Substitutions in a minibinder against a GIY-YIG domain-containing protein

A tyrosine on a strand, offering a ring to pack against and a hydroxyl for hydrogen bonding, marks a site that also holds other tyrosines, arginines and lysines. The site belongs to the target, a GIY-YIG domain-containing protein from Bacilli.

Target sequence: MENKIHYLYVVECKDHSLYTGYTTNLERRIKQHNSGKGAKYTRARRPVILRYYEEYPNASSALKAEYAFKQKTRAQKIQYIQQYYPMRSFLETKGNF

Starting minibinder, 88 residues: GKSIAVKAFKNLVKRILKKAIKEDDKKSYEKYAKEADKEADELEKKYKDDEEYKKNGIAKSLQLIDNLLEILENGNKDDLEAYLDVLQ

In silico complex, binder last:
Amino acid sequence: MENKIHYLYVVECKDHSLYTGYTTNLERRIKQHNSGKGAKYTRARRPVILRYYEEYPNASSALKAEYAFKQKTRAQKIQYIQQYYPMRSFLETKGNF
Amino acid sequence: GKSIAVKAFKNLVKRILKKAIKEDDKKSYEKYAKEADKEADELEKKYKDDEEYKKNGIAKSLQLIDNLLEILENGNKDDLEAYLDVLQ
């Protein structure tokens, strides 16, 4: 049985939308998104920038966290991320952001 | 989710997960990934003009499919079972 790290991650797309995903290899996954081999959503909205991730010891905990996270509104997502990365700022979601 | 579209994508994902878990054959995962992609395209077409889907549902729906495809490509049966459990 492998001791993989399982990730909940969040990328910001070109249109500033937030995309939440799950992976066991964060670097590979971000490269996939930006090379056009990623998710349909992100493929159309490249480039993406990694904004947040959490590490989990197993798929169950990571997927539960990811599922709960993607139920959040954009404002809730930004607030949640900022409590872990307080120096990171997001532009307000009104208008062109 | 609240969206009819998000629910439809969730049901698609659950159906594919159950098939992949039952067959328990890594060679079949590519088949199920292709099936999921095709049916997801049909659902996107069905809901492309739905206002709730356009406003709040696209990312949520496609994220559900993306997790399935990631696990079918890079995971194992235990990972599939974990995802099914989360969605139930």

All structures and binding outcomes here are computed predictions, not measurements. Each trial makes one or more substitutions in the parent sequence, meaning the best binder so far, and only an improvement is carried forward.

Problem 1. Is binding impaired by p.Glu70Leu, in the binder's helix 4?

Solution. Yes, predicted binding is severely impaired. Glu70 forms salt bridges with target Arg28 and Arg29, hydrogen-bonds to Thr23 and rests against Tyr22 and Thr23. Leucine only leans on Arg29. A new backbone hydrogen bond between binder Asn74 and target Lys4 apparently cannot make up for these losses.

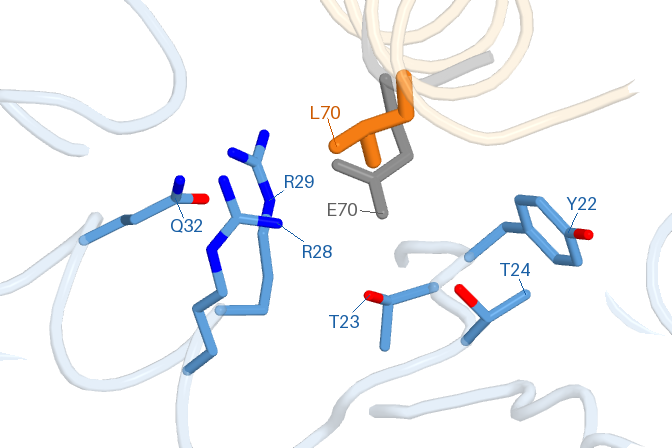
The p.Glu70Leu site, with the old side chain gray, the new one orange and target residues, including Thr23, Arg28 and Arg29, blue. These views use one predicted model apiece and draw its polar contacts as dashes; the description keeps to bonds found in a majority of the models.

Problem 2. How does p.Lys60Arg, in helix 4, fare compared with the parent sequence?

Solution. It is predicted to fare better, and becomes the parent sequence. Lysine only grazes target Gln71, whereas arginine lies against target Tyr67. Its flat guanidinium group suits an aromatic neighbour, so added packing may explain the gain.

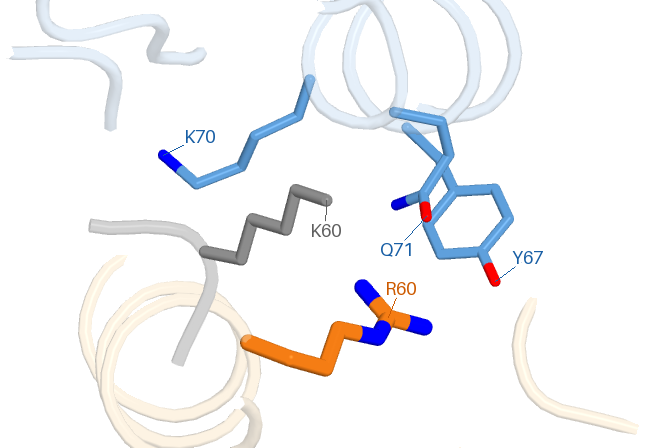
The p.Lys60Arg site with target Tyr67, Lys70 and Gln71.

Problem 3. After p.Arg60Ile, does the binder attach better than before?

Solution. No, it is expected to attach about as before, so arginine stays. Isoleucine meets target Lys70 instead of Tyr67, while that tyrosine gains a hydrogen bond from binder Lys10 and packing from binder Leu64 and Leu87. The exchange seems even, suggesting that position 60 needs no positive charge.

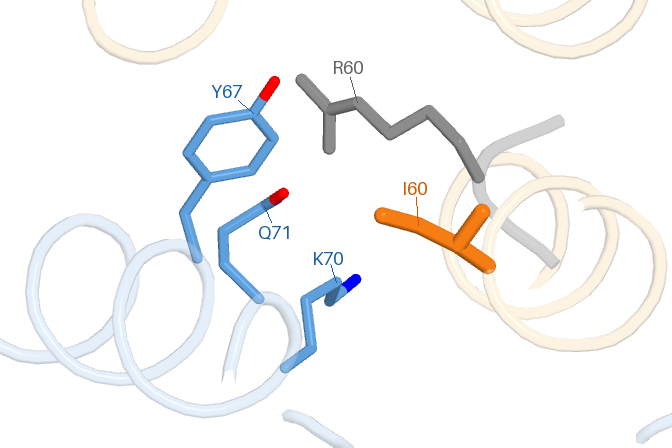
The p.Arg60Ile site with target Tyr67, Lys70 and Gln71.

Problem 4. After p.Asp66Val, in helix 4, does the binder bind more or less avidly?

Solution. Far less avidly, the prediction suggests. Asp66 hydrogen-bonds to target Tyr19, pairs its charge with Arg29 and sits against Ala39. With valine, no reliable bound arrangement emerges. A branched hydrocarbon cannot supply the carboxylate's polar interactions, which is a likely cause.

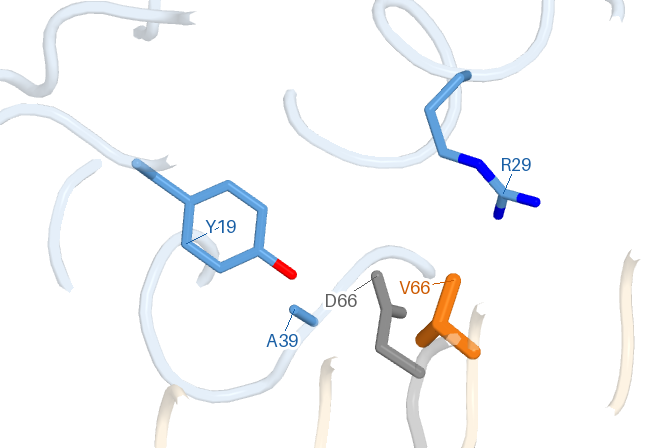
The p.Asp66Val site with target Tyr19, Arg29 and Ala39.

Problem 5. A binder must be at least as good as the parent sequence. Does p.Arg60Glu with p.Asn67Ile, both in helix 4, clear that bar?

Solution. Yes, it far surpasses it in predicted binding, and both substitutions are carried forward. Position 60 leaves target Tyr67 to lie along Lys70 and hydrogen-bond to Gln71. Position 67 trades contact with target Leu63 and a hydrogen bond to Glu66 for packing against Tyr22 and Glu66. Binder Lys2 and Lys10 gain hydrogen bonds to target Gln71 and Tyr67, respectively, and binder Gln63 reaches target Thr20. An acid near a lysine and a hydrocarbon beside a ring both make chemical sense, but neither can be credited alone.

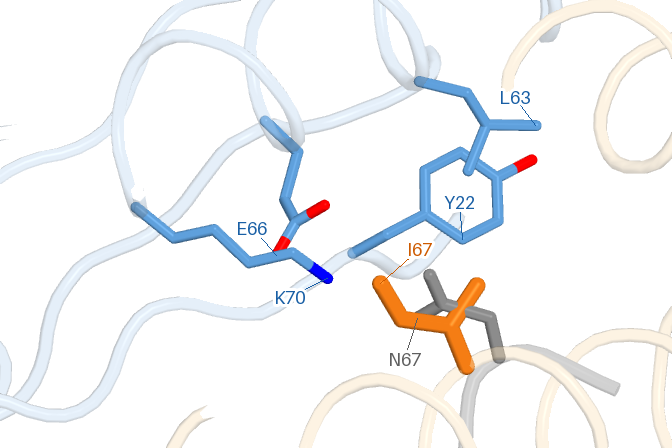
The p.Asn67Ile site with target Tyr22, Leu63 and Glu66.

Problem 6. Is binding impaired by p.Ile71Met, in helix 4?

Solution. Yes, modelled binding is impaired. Both side chains touch target Tyr22 and Leu63. Elsewhere, binder Ile67 gains target Leu63, but binder Lys10 loses its hydrogen bond to target Tyr67, and binder Gln63 leaves target Thr20 and Lys70. The more rigid isoleucine may seat the helix better.

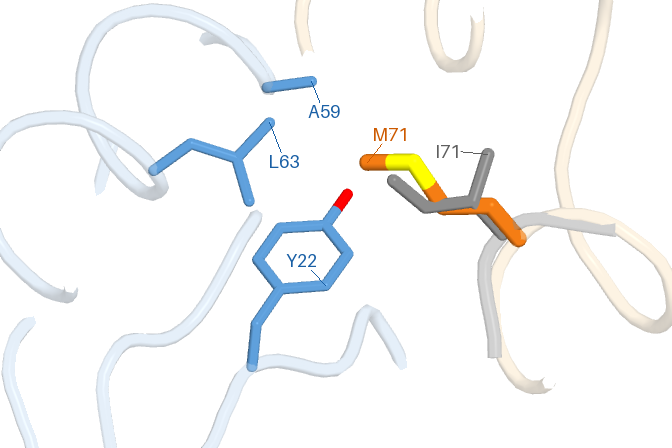
The p.Ile71Met site with target Tyr22, Ala59 and Leu63.

Problem 7. How does p.Gln63Trp in helix 4, with p.Tyr83Met in helix 5, fare against the target?

Solution. It is predicted to fare far worse than the parent sequence. Gln63 fits against target Tyr19, Thr20 and Lys70; tryptophan keeps Lys70 but turns to Tyr67 and Glu66, hydrogen-bonding to the latter. Met83 scarcely reaches target Leu63, where tyrosine packs. Although binder Ile67 gains that leucine, binder Ile58 and Ala59 lose target Tyr41, and binder Lys2 loses target Gln71. Tryptophan's bulk may displace the helix, though either substitution could be responsible.

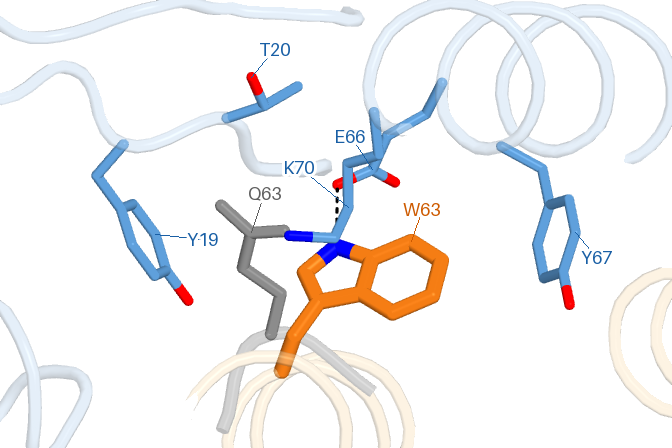
The p.Gln63Trp site with target Tyr19, Glu66, Tyr67 and Lys70.

Problem 8. After p.Gln63Val and p.Leu64Tyr, neighbours in helix 4, does the binder attach better?

Solution. No, computed attachment is about as before. Valine keeps target Tyr19 but gives up Thr20 and Lys70, while tyrosine settles against target Tyr67 and Lys70, which leucine only brushes. Loss and gain may cancel, and neither substitution is kept.

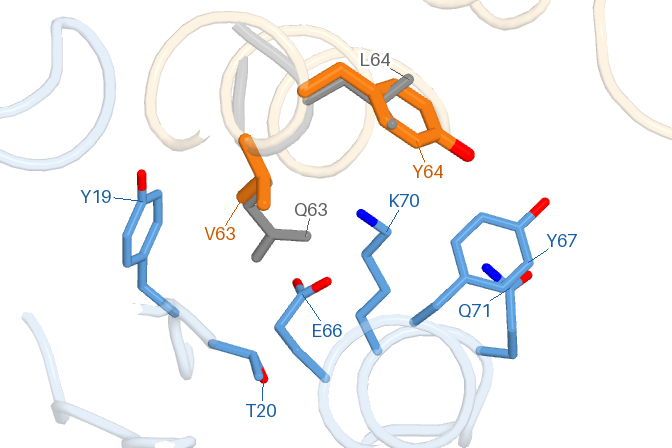
The p.Gln63Val and p.Leu64Tyr sites with target Tyr19, Tyr67 and Lys70.

Problem 9. After p.Leu64Gln, is binding more or less avid?

Solution. Apparently neither; predicted binding looks unchanged. Leucine skims target Tyr67 and Lys70, and glutamine skims only Lys70, so the position seems peripheral. Binder Lys10, Asp66 and Ile71 respectively lose a hydrogen bond to target Tyr67 and packing with Tyr19 and Leu63, at no evident cost.

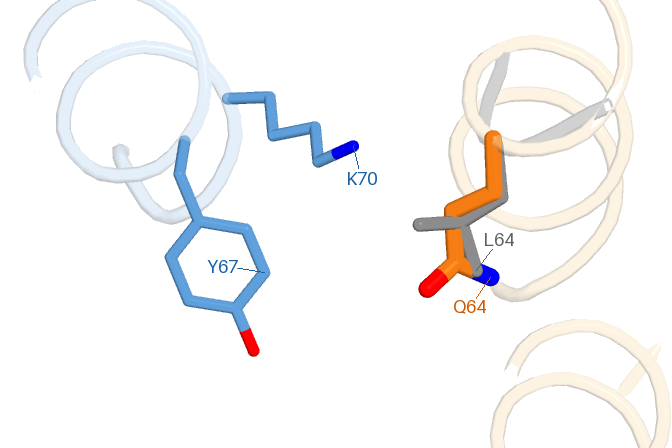
The p.Leu64Gln site with target Tyr67 and Lys70.

Problem 10. Does p.Asp37His in helix 2, with p.Asp66Trp, clear the bar set by the parent sequence?

Solution. No, it is predicted to fall far short. Histidine loses Asp37's salt bridge to target Lys40 and finds no lasting partner. Tryptophan spreads over target Arg29, Lys37, Gly38 and Ala39, without Asp66's salt bridge or its hydrogen bond to target Tyr19. Binder Glu70 gains hydrogen bonding to target Thr24, but binder Asp41 and Glu60 lose their links to target Lys40 and Gln71. Losing Asp66 plausibly contributes, though the pair cannot be separated.

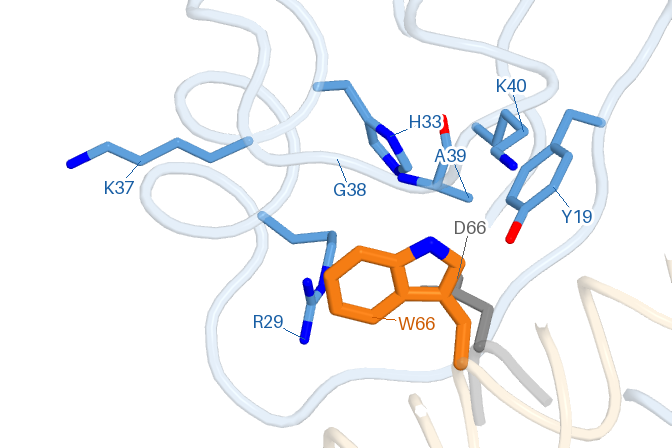
The p.Asp66Trp site with target Tyr19, Arg29, Lys37 and Ala39.

Problem 11. Is binding impaired by p.Glu70Trp?

Solution. No, predicted binding is preserved, though glutamate stays. Tryptophan forfeits the hydrogen bond to target Thr23 and the salt bridge to Arg28, yet covers Tyr22, Thr23, Arg28 and Arg29. Binder Asn74 shifts its hydrogen bonding from target Lys4 to Arg28. A broad ring against arginines may repay the lost charge, as the smaller leucine in an earlier parent sequence does not.

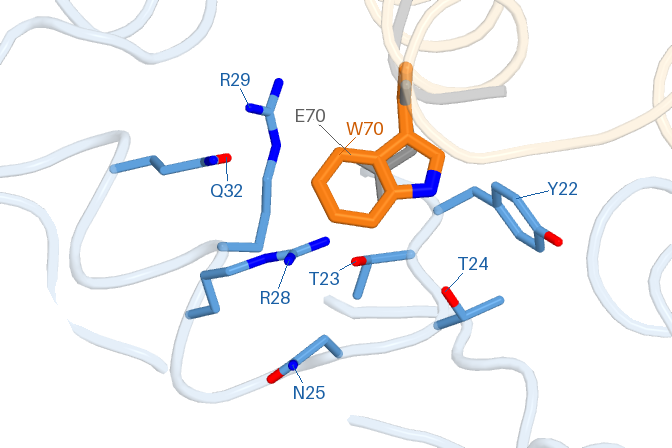
The p.Glu70Trp site with target Tyr22, Thr23, Arg28 and Arg29.

Problem 12. How does p.Ala59Ser, in helix 4, compare with the parent sequence?

Solution. It fares about equally in the prediction. Alanine and serine both rest on target Tyr41, and the added hydroxyl finds no new partner.

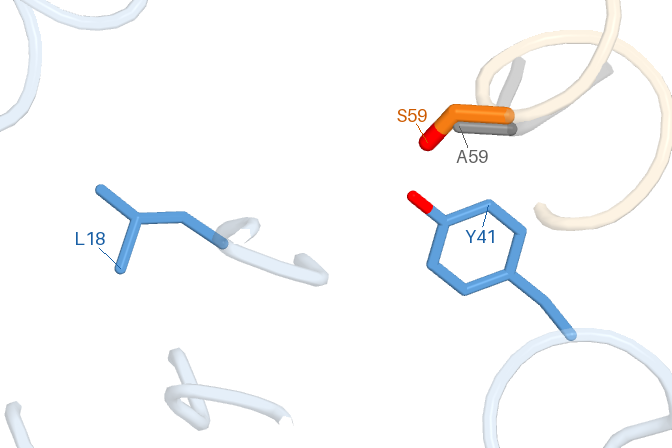
The p.Ala59Ser site with target Leu18 and Tyr41.

Problem 13. After p.Ala59Met, does the binder attach better than before?

Solution. Yes, it is expected to attach better, and this variant becomes the parent sequence. Methionine retains target Tyr41 and extends to Leu18 and Tyr19. Its long, flexible chain probably fills hydrophobic space beyond alanine's reach, outweighing the packing that binder Gln63 and Asp66 lose with target Thr20 and Tyr19.

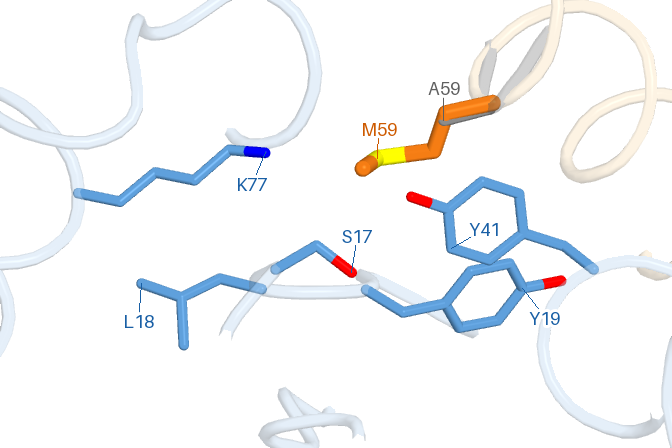
The p.Ala59Met site with target Leu18, Tyr19 and Tyr41.

Problem 14. After p.Asp66Leu, is binding more or less avid?

Solution. Far less avid, by the computation. Aspartate engages target Tyr19, Arg29 and Ala39, whereas the leucine variant cannot be placed with confidence. Leucine roughly shares aspartate's shape, which points to charge and hydrogen bonding as what matters here.

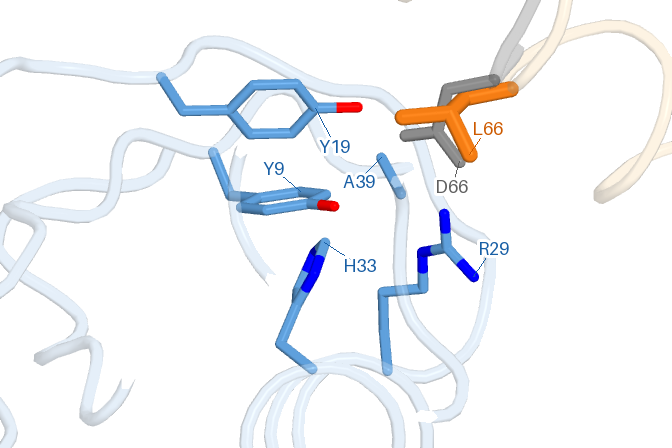
The p.Asp66Leu site with target Tyr19, Arg29 and Ala39.

Problem 15. Is p.Met59Phe with p.Gln63Trp at least as good as the parent sequence?

Solution. No, its predicted binding falls far short. Phenylalanine keeps target Tyr19 and Tyr41 but swaps Leu18 for Lys70. Tryptophan retains glutamine's hydrogen bond to the target Thr20 backbone, yet again leaves Tyr19 for Glu66 and Tyr67. Binder Lys2 and Lys10 lose their hydrogen bonds, and binder Ile58 loses target Tyr41. Tryptophan at 63 is common to this setback and trial 7, making crowding a suspect, but it is never tested alone.

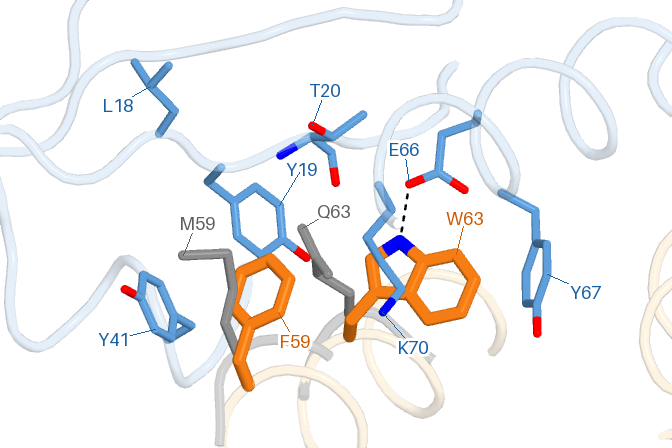
The p.Met59Phe and p.Gln63Trp sites with target Tyr19, Tyr41, Glu66 and Lys70.

Problem 16. Is binding impaired by p.Met59Gln?

Solution. No, modelled binding is preserved, and methionine stays. Glutamine still lies against target Tyr19 and Tyr41, and replaces packing against Leu18 with hydrogen bonds to that residue's backbone and to Tyr41. Reach seems to matter more than hydrophobicity.

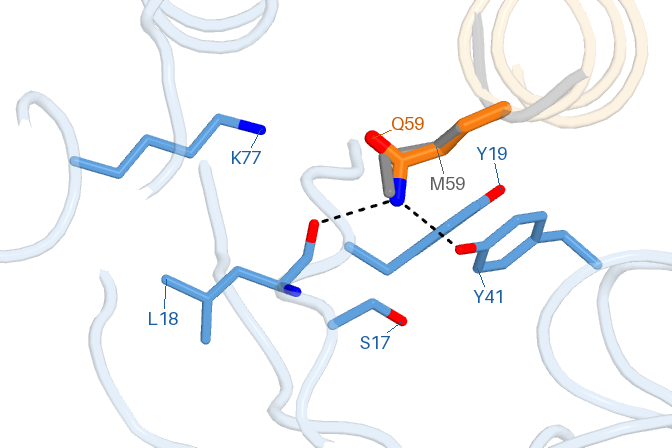
The p.Met59Gln site with target Leu18, Tyr19 and Tyr41.

Problem 17. How does p.Asp79Phe, in helix 5, fare compared with the parent sequence?

Solution. It is predicted to fare about equally. Both residues touch target Ala59, and phenylalanine adds His6. Binder Glu44 gains packing with target Lys40, while binder Glu70 loses it with target Tyr22. Neither charge nor size appears decisive at this position.

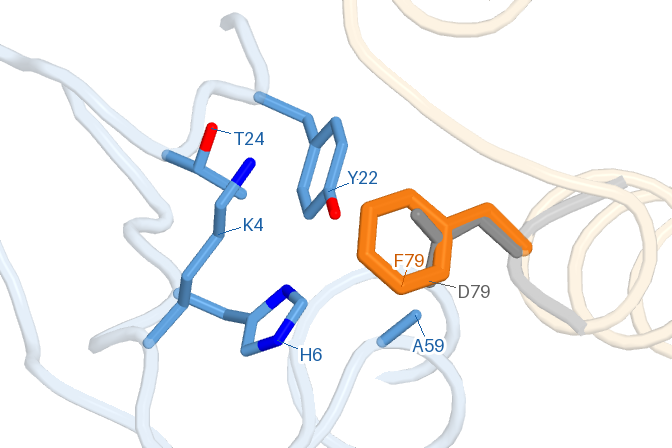
The p.Asp79Phe site with target His6 and Ala59.

The best design overall comes from trial 13. It carries p.Ala59Met, p.Lys60Glu and p.Asn67Ile relative to the start, and is predicted to bind far better, with a confidently modelled interface.

Final sequence: GKSIAVKAFKNLVKRILKKAIKEDDKKSYEKYAKEADKEADELEKKYKDDEEYKKNGIMESLQLIDILLEILENGNKDDLEAYLDVLQ

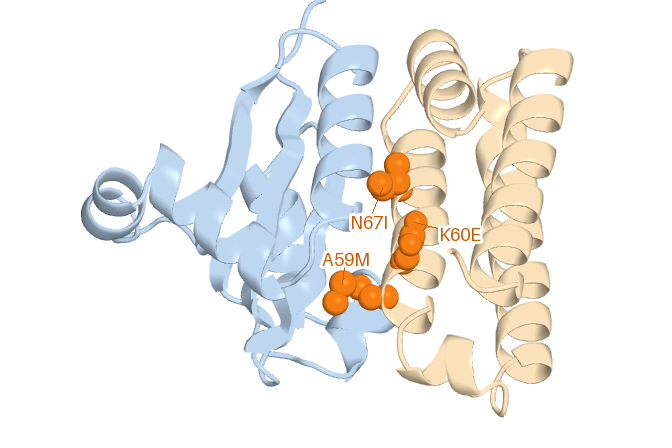
The whole final complex, with the target pale blue, the binder pale orange and side chains that differ from the start as orange spheres.

The predictions favor a binder whose helix 4 carries the interface. The clearest preference is for aspartate at binder position 66, facing target Tyr19 and Arg29. Position 70 suits glutamate, which pairs with target Arg28, or a tryptophan broad enough to cover that patch. Position 59 does best with a long, flexible methionine or glutamine reaching target Leu18, Tyr19 and Tyr41. Isoleucine is preferred at 71, against target Tyr22 and Leu63, and binder Glu60 and Ile67 are favored as a pair.

Around this core, binder Asp41 and Glu44 form salt bridges with target Lys40, binder Lys2 and Lys10 hydrogen-bond to target Gln71 and Tyr67, and helix 5 covers target Ala59, Leu63 and Tyr67. Binder positions 64 and 79 tolerate the changes tried. The predictions argue against hydrophobic residues at 66, leucine at 70, methionine at 71 and, less certainly, tryptophan at 63, where glutamine fits against target Tyr19.